Scientist: What surface does this minibinder cover on its target, the Activator of Hsp90 ATPase homologue 1/2-like C-terminal domain-containing protein from the Bacteroidota/Chlorobiota group?

The target is: MTTTDFTLTLTTKRTPMEVFNAITNVRGWWSGYYSEVIEGSTREPDDEFVFRAGDGAHYSKQKLVEVIPNKRLVWLITEAELTFVEEKHEWTGTRIIFDISEKAGNTELVFTHEGLNPDFQCFDACAPAWTQYLRNKLLPLIDNTNRMSSNC

The 72-residue starting binder is: SQEEAEYYLSLFDEEVEEAKEHHPDDAEEFEEIAEAFRKFIQRNADKLSPEKFEAAFRFFYLMFLNFLRERQ

Structure prediction before any mutation:
């Protein structure tokens, strides 16, 4: 088994700007499954937010450390505690990366959780949870951006 | 422990088989969640306290329930 960081690619007809705007609406897609609470700001460089889910199963704090408008977002995990594993801090220092590009008339979004690999105790829980959020919450949010574009 | 791992695996398998009977068109997705839980349990069997096994079971069970809700 090769050790690689979790990654997932999504494709949409929406523009890079519409994808970028949906991603920054973190409350719109990183929610709806585990009684999630998000506290903080999620749009500007150096913004920080706390994510809590599952009645204490997951705590993490993210800092927006890289923004290239319509192309790239990087959230650094500055604190984490996942209580269902013994290595409960293993998310700390990892990065949540969104890369947006255009291919053949479509927009491609590559999601990478840099550092989250099969050697992590939480990988087999975290990878399918990411897949569920990205495919079932983020992609629909992106594809319904007509409701999200009113403030352009 | 291995005994705790086997217990939680059997509980989860029962839920998956019941869901496949009621929602056969979604059986592949149910099996994907079950395989992820099996891998988690097998990989961590020697490393986790009983409380951690229970917490992981609850997390995977909620993941499973959330998928079912989207199919209704």
């Amino acid at each position: 088994m090769t050790t690689t960081d979790f990654t997932l690619t999504l494709t949409t007809k929406r523009t890079p700007m519409e994808v970028f705007n949906a991603i920054t609406n973190v409350r719109g897609w990183w929610s709806g499954y585990y009684s999630e609470v998000i506290e903080g700001s999620t749009r500007e460089p150096d913004d920080e937010f706390v994510f809590r889910a599952g009645d204490g199963a997951h705590y993490s704090k993210q800092k927006l450390v890289e923004v290239i408008p319509n192309k790239r977002l990087v959230w650094l995990i500055t604190e984490a505690e996942l209580t269902f594993v013994e290595e409960k801090h293993e998310w700390t220092g990892t990065r949540i990366i969104f890369d947006i590009s255009e291919k053949a008339g479509n927009t491609e979004l590559v999601f990478t959780h840099e550092g989250l690999n099969p050697d992590f105790q939480c990988f087999d829980a975290c990878a399918p949870a990411w897949t569920q959020y990205l495919r079932n919450k983020l992609l629909p949010l992106i594809d319904n951006t007509n409701r999200m574009s009113s403030n352009c | 422990s291995q005994e705790e791992a086997e217990y939680y695996l059997s509980l989860f398998d029962e839920e998956v088989e019941e869901a496949k009977e009621h929602h056969p068109d979604d059986a592949e997705e149910f099996e994907e969640i079950a395989e992820a839980f099996r891998k988690f349990i097998q990989r961590n069997a020697d490393k986790l306290s009983p409380e951690k096994f229970e917490a992981a079971f609850r997390f995977f069970y909620l993941m499973f329930l959330n998928f079912l809700r989207e199919r209704q």

Colleague: It covers a loop bearing Phe84 and Val85, the stretch from Pro118 through Asp124 and Ala125 to Asn136, and a loop bearing Tyr33 and Tyr34. The binder meets them with its second and third helices and the connecting loop. All structures and binding effects here are computed, not measured.

Scientist: What does the binder mutation M63I do?

Colleague: Met63, in helix 3, rests against target Pro128 and Ala129, and its backbone hydrogen-bonds to Gln132. The variant is predicted to bind worse, so the start remains the running best. Isoleucine keeps that bond but touches target Tyr34 and Gln132 instead. Its shorter, branched side chain probably cannot reach where methionine does.

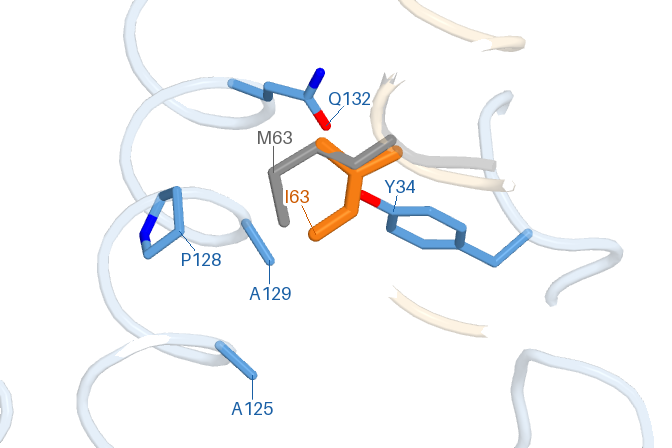
M63I beside target Tyr34, Pro128, Ala129 and Gln132, with the old side chain gray, the new one orange and target residues blue. The close-ups each come from a single predicted structure, whose polar contacts are dashed; the text follows the consensus of the predictions, so the two can differ.

Scientist: What about A36K, L48M and E70Q together?

Colleague: Ala36 in helix 2 grazes target Asp124 and Pro128, and loop residue Leu48 contacts Val85 and Glu86. Glu70 in helix 3 hydrogen-bonds to target Tyr33 and touches Asn136. The combination is predicted to bind far worse. The binder cannot be placed reliably, so contacts offer no explanation.

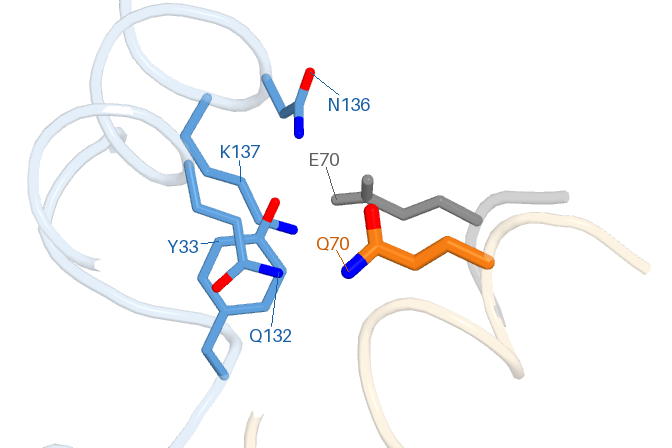
E70Q, overlaid on the earlier pose, near target Tyr33, Asn136 and Lys137.

Scientist: And K39R with R43K?

Colleague: In helix 2, Lys39 touches target Asp124, while Arg43 forms a salt bridge with it and hydrogen-bonds to the Pro118 backbone. The pair is predicted to stabilize the complex and becomes the running best. Both new residues form salt bridges with Asp124, and Lys43 adds a bond to the target's Phe120 backbone and contact with Gln121. This fuller polar network plausibly explains the gain.

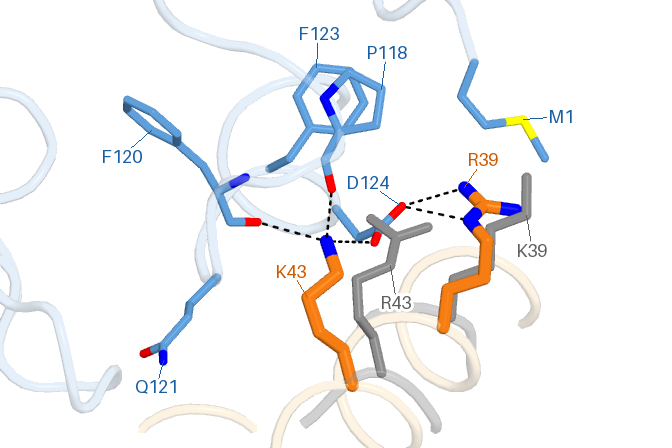
K39R and R43K with target Pro118, Phe120, Gln121 and Asp124.

Scientist: How does F60M compare with that?

Colleague: Phe60, in helix 3, lies against target Asp124 and Ala125. Methionine is predicted to destabilize the complex greatly. It keeps only the Ala125 contact, and binder Lys43 loses touch with Gln121. A flexible chain may fill this space less well than the ring.

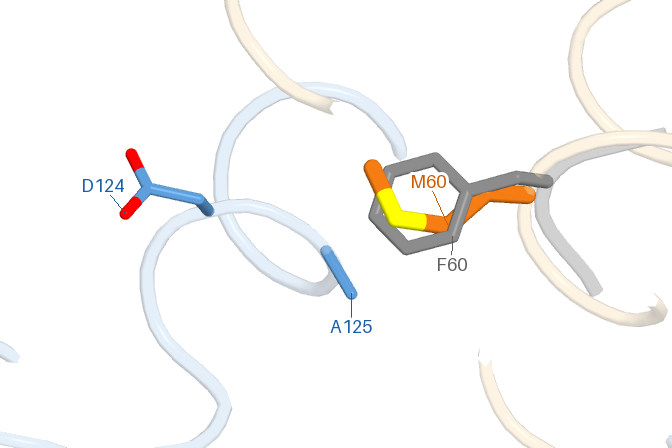
F60M beside target Asp124 and Ala125.

Scientist: What if R39N, L62A and E70N are combined?

Colleague: Arg39 pairs with target Asp124, Leu62 in helix 3 touches target Tyr34, and Glu70 bonds to target Tyr33. This variant is predicted to bind worse. Asn39 loses the salt bridge, Ala62 still touches Tyr34, and Asn70 hardly reaches Tyr33. All three side chains shrink, and any could be responsible.

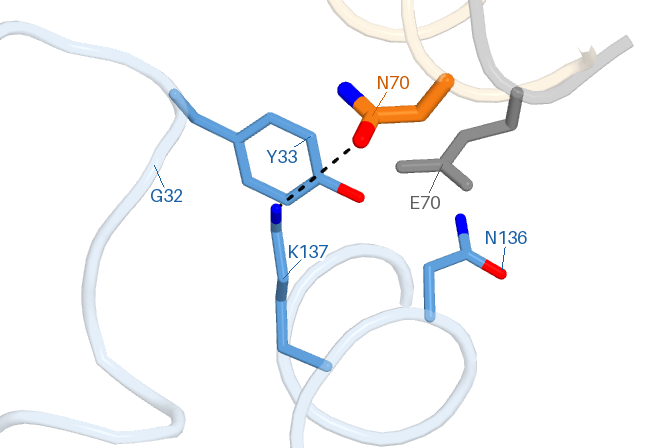
E70N near target Tyr33, Asn136 and Lys137.

Scientist: And K43R with F64M?

Colleague: Lys43 engages target Pro118, Phe120, Gln121 and Asp124, whereas Phe64 in helix 3 has no lasting partner on the target. The pair is predicted to bind worse. Arginine gives up Phe120 and Gln121, which may matter, though Met64, also off the interface, could affect the binder's own fold.

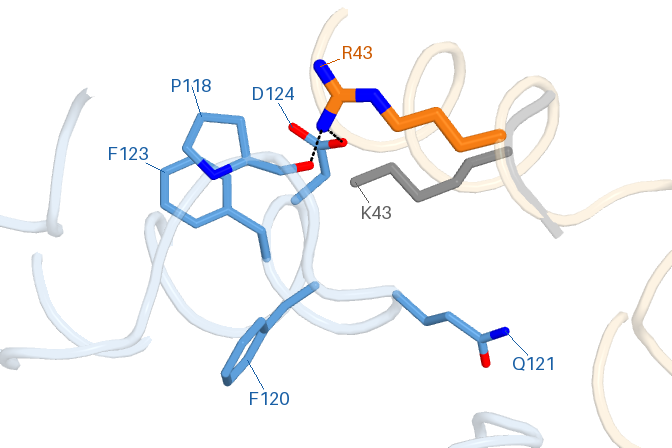
K43R with target Pro118, Phe120, Gln121 and Asp124.

Scientist: What happens with N66D?

Colleague: Asn66, in helix 3, leans on target Tyr33 and hydrogen-bonds to its backbone. The variant is predicted to bind far worse. Aspartate still touches Tyr33 but loses the bond, probably because it lacks asparagine's hydrogen-bond donor. In this setting, a new salt bridge between binder Arg58 and target Asp55 apparently cannot compensate.

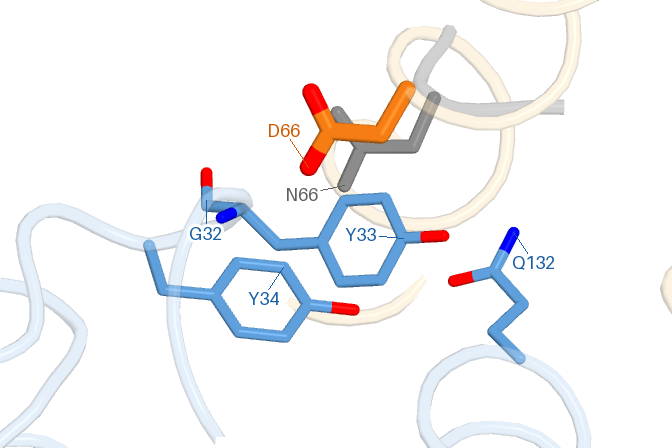
N66D among target Gly32, Tyr33, Tyr34 and Gln132.

Scientist: Suppose K43R, F60V and N66D come together?

Colleague: Lys43 bonds to the target backbone at Pro118 and Phe120, Phe60 covers Asp124 and Ala125, and Asn66 bonds to target Tyr33. This variant is predicted to bind about as well as the running best, which stays. Arg43 keeps both backbone bonds but loses its salt bridge. Val60 meets target Phe84, Asp66 meets target Tyr34 and Gln132, and binder Phe59 gains target Gly54, Ala57 and Phe84. The interface seems to rearrange, which may offset the cost N66D carries alone.

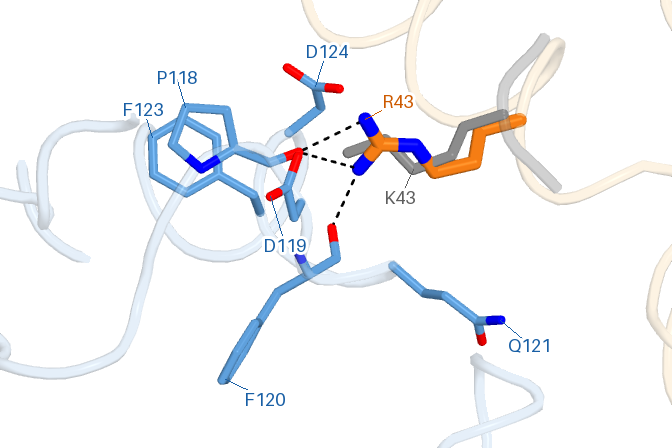
K43R near target Pro118, Phe120, Gln121 and Asp124.

Scientist: What about L48V with L62F?

Colleague: Leu48 sits against target Val85, and Leu62 against target Tyr34. These mutations are predicted to destabilize the complex. Phe62 retains its partner, but Val48 only brushes the target loop. Lost reach is a possible cause, although the bulkier Phe62 cannot be excluded.

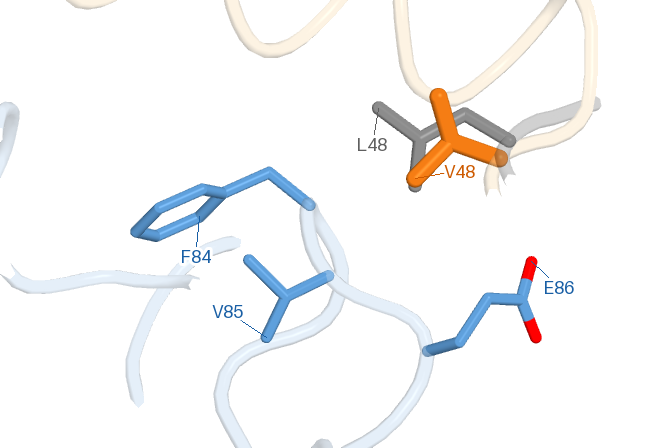
L48V beside target Phe84, Val85 and Glu86.

Scientist: And E70S alone?

Colleague: Glu70 hydrogen-bonds to target Tyr33 and touches Asn136. Predicted binding is essentially unchanged, and the mutation is not kept. Serine makes no persistent contact, suggesting that glutamate's contacts bring little net benefit here.

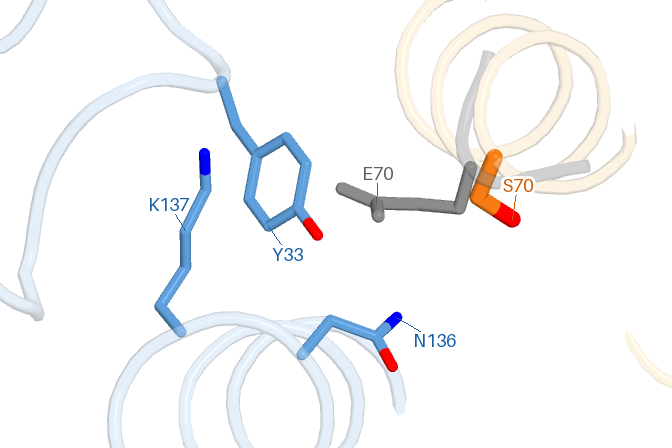
E70S near target Tyr33, Asn136 and Lys137.

Scientist: How do L48F and F59Y fare?

Colleague: Leu48 touches target Val85, and Phe59 in helix 3 nestles among target Tyr34, Ala125 and Ala129. The variant is predicted to bind worse. Phe48 adds contact with target Glu86, but Tyr59 loses Ala129, and binder Lys52 loses its bond to the Val85 backbone. Either extra bulk in the loop or a hydroxyl in a largely nonpolar patch could be the cause.

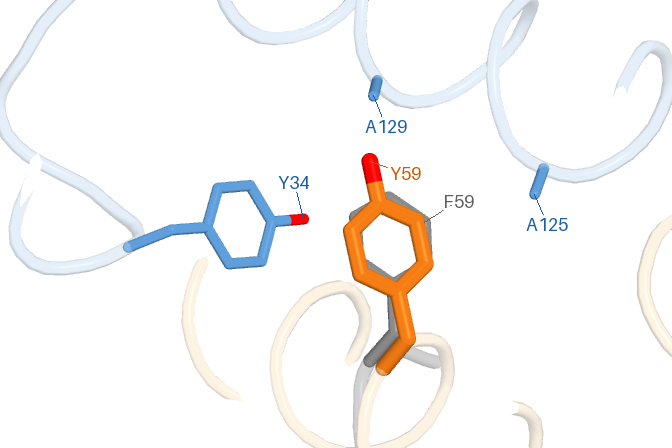
F59Y with target Tyr34, Ala125 and Ala129.

Scientist: What does the reversal R39K do?

Colleague: Arg39 forms a salt bridge with target Asp124. The variant is predicted to bind about equally, and arginine stays. Lysine touches Asp124 without the bridge, so the earlier gain from K39R with R43K probably comes mainly from Lys43.

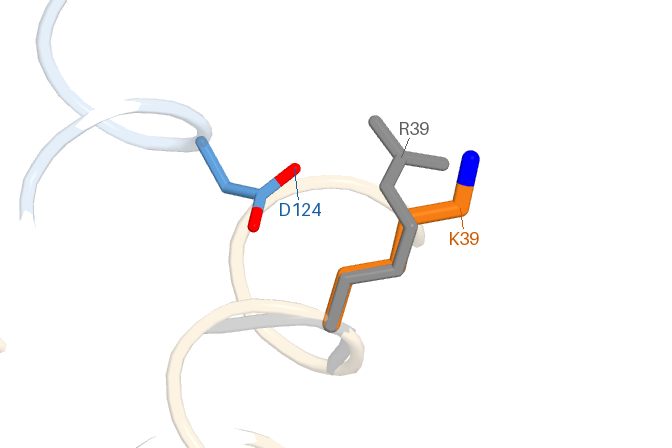
R39K beside target Asp124.

Scientist: And K52Q?

Colleague: Lys52, early in helix 3, hydrogen-bonds to the target backbone at Thr83 and Val85 and touches Phe84 and Val85. Glutamine is predicted to stabilize the complex and joins the running best. It keeps both bonds and the Phe84 contact. No new contact explains the gain, but removing a positive charge near target Lys88 may help.

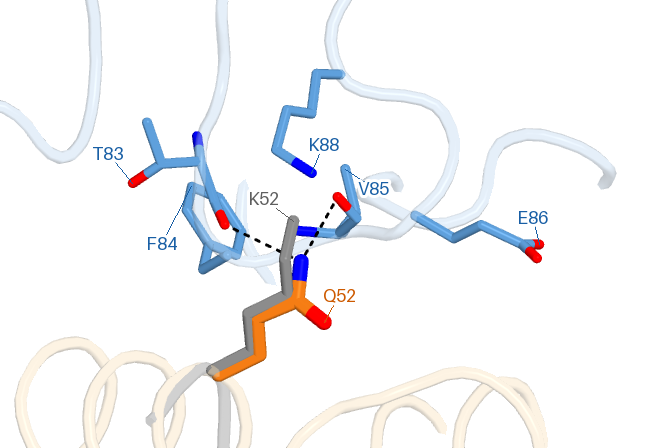
K52Q with target Thr83, Phe84, Val85 and Lys88.

Scientist: What about Q52R?

Colleague: Gln52 holds those backbone bonds to target Thr83 and Val85. With arginine, the design is predicted to bind worse. The Val85 bond disappears and a positive charge sits close to target Lys88, so poorer geometry and repulsion probably both contribute.

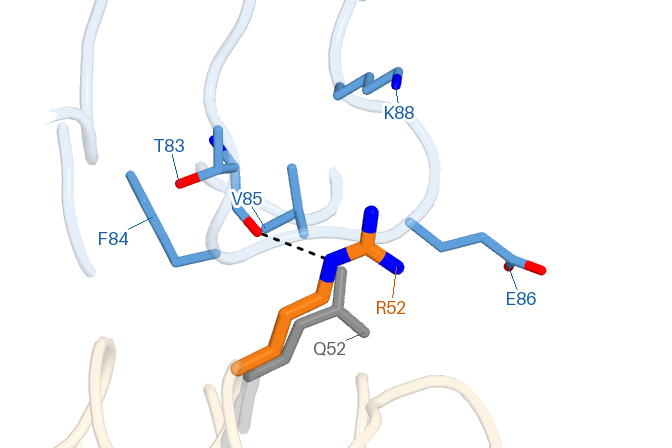
Q52R with target Thr83, Phe84, Val85 and Lys88.

Scientist: What comes of E6R, L62Q and E70D?

Colleague: Glu6, in helix 1, is off the interface, and Leu62 touches target Tyr34. Glu70 bonds to target Tyr33, touches Asn136 and, in this running best, pairs with Lys137. The variant is predicted to bind better, and all three mutations carry forward. Arg6 stays clear of the target, Gln62 keeps Tyr34, and Asp70 loses the salt bridge but hydrogen-bonds to both Tyr33 and Asn136. The shorter acid may fit better, though its share is not isolated.

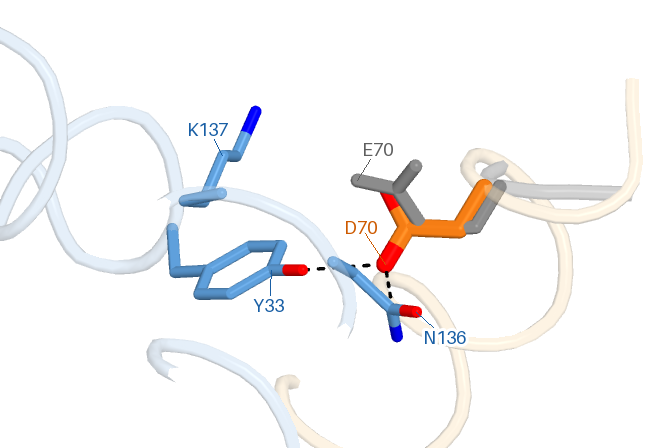
E70D with target Tyr33, Asn136 and Lys137.

Scientist: And Q52H, R58Q and D70T?

Colleague: Gln52 bonds to target Thr83 and Val85, Arg58 in helix 3 has no regular target partner, and Asp70 bonds to target Tyr33 and Asn136. The set is predicted to destabilize the complex greatly. His52 keeps only target Phe84, Gln58 remains unengaged, and Thr70 just skims Asn136. Losing hydrogen bonds at both ends of the helix is the likely cost.

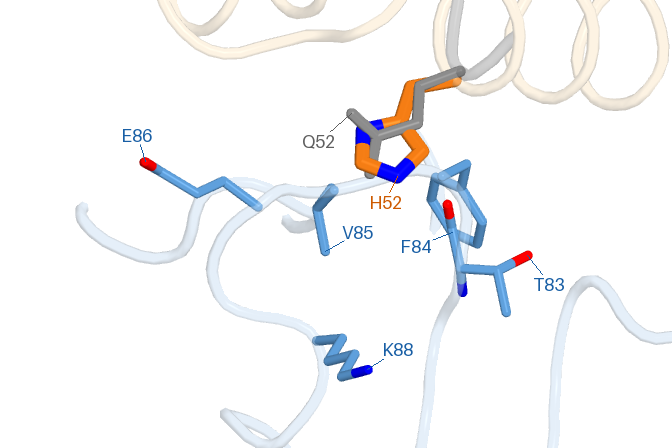
Q52H beside target Thr83, Phe84 and Val85.

Scientist: What does F40P do?

Colleague: Phe40, in helix 2, contacts target Phe84, Val85 and Ala125. The variant is predicted to bind far worse, and no dependable arrangement of the complex emerges. Proline removes the ring and a backbone hydrogen-bond donor, so it probably damages both the nonpolar contact and the helix.

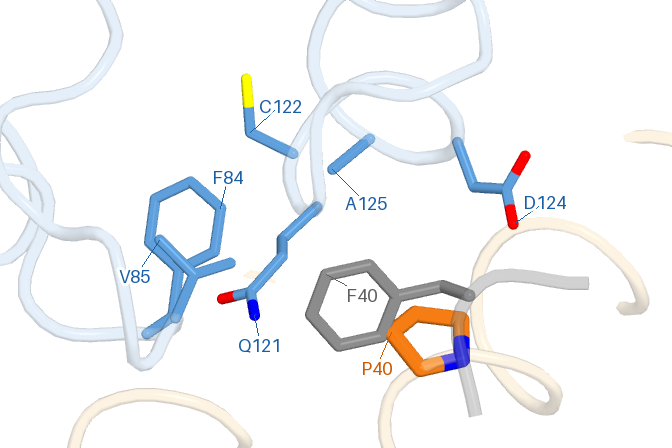
F40P near target Phe84, Val85 and Ala125.

Scientist: How about L48Y with Q52E?

Colleague: Leu48 touches target Val85, while Gln52 bonds to the backbone of the same loop. This pair is predicted to bind much worse. Tyr48 spreads over target Phe84, Val85 and Glu86, and Glu52 forms a salt bridge with Lys88, but its backbone bonds vanish, as does binder Asn44's bond to target Gln121. Glutamate cannot donate hydrogen bonds as glutamine does, which may outweigh the new charge pair, though tyrosine could also contribute.

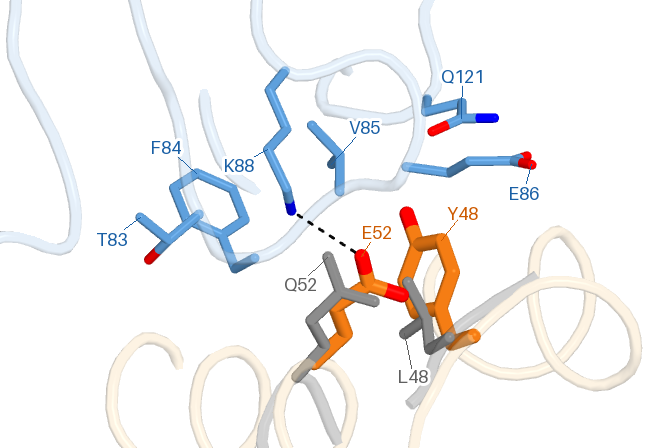
L48Y and Q52E with target Phe84, Val85, Glu86 and Lys88.

Scientist: And R39Q, F60N and R69L?

Colleague: Arg39 pairs with target Asp124, and Phe60 covers Asp124 and Ala125. Arg69, in helix 3, bonds to the backbone of target Gly32 while lying near the like-charged Lys137. The mutations are predicted to destabilize the complex severely. Gln39 loses the salt bridge, Asn60 scarcely meets Ala125, and Leu69 leaves the target. Since the bridge appears dispensable, positions 60 and 69 are the likelier causes.

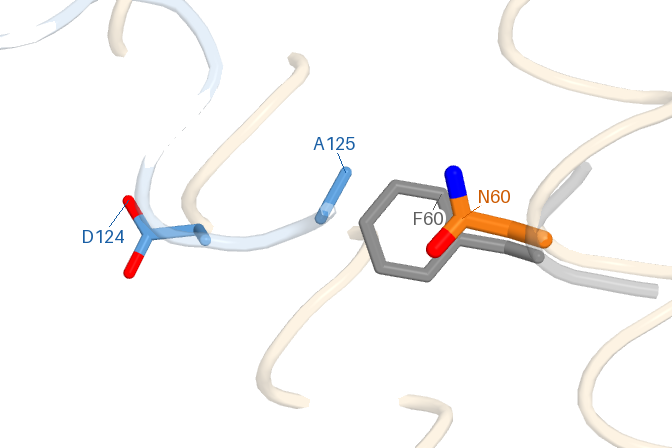
F60N beside target Asp124 and Ala125.

Scientist: Which design comes out best overall?

Colleague: The one carrying E6R, K39R, R43K, K52Q, L62Q and E70D. It is predicted to bind far better than the start, and its interface is modelled with confidence.

Its sequence is: SQEEARYYLSLFDEEVEEAKEHHPDDAEEFEEIAEAFRRFIQKNADKLSPEQFEAAFRFFYQMFLNFLRDRQ

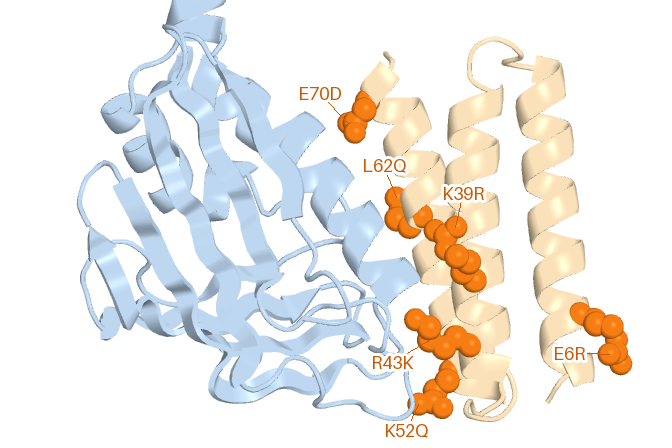
The final complex, with the target pale blue, the binder pale orange and side chains that differ from the start as orange spheres.

Scientist: So what does this target want from a binder?

Colleague: The predictions favor a nonpolar center. Binder Phe40, Phe59, Phe60 and Met63 cover target Phe84, Val85, Ala125, Pro128, Ala129 and Tyr34, with Leu48 alongside. Around it, they favor side chains that donate hydrogen bonds to the target's backbone. Lys43 reaches Pro118 and Phe120 while pairing with Asp124, and neutral Gln52 reaches Thr83 and Val85 without repelling Lys88. Binder position 39 accepts lysine or arginine. Asp70 is favored in company with Arg6 and Gln62, although serine does about as well as glutamate at 70.

The predictions disfavor proline at binder position 40, a charge at 52 and isoleucine at 63. They also disfavor losing the ring at 60 or the amide at 66, except in one combination where the interface rearranges. Against this target, an added salt bridge appears to be a poor trade for a lost backbone hydrogen bond.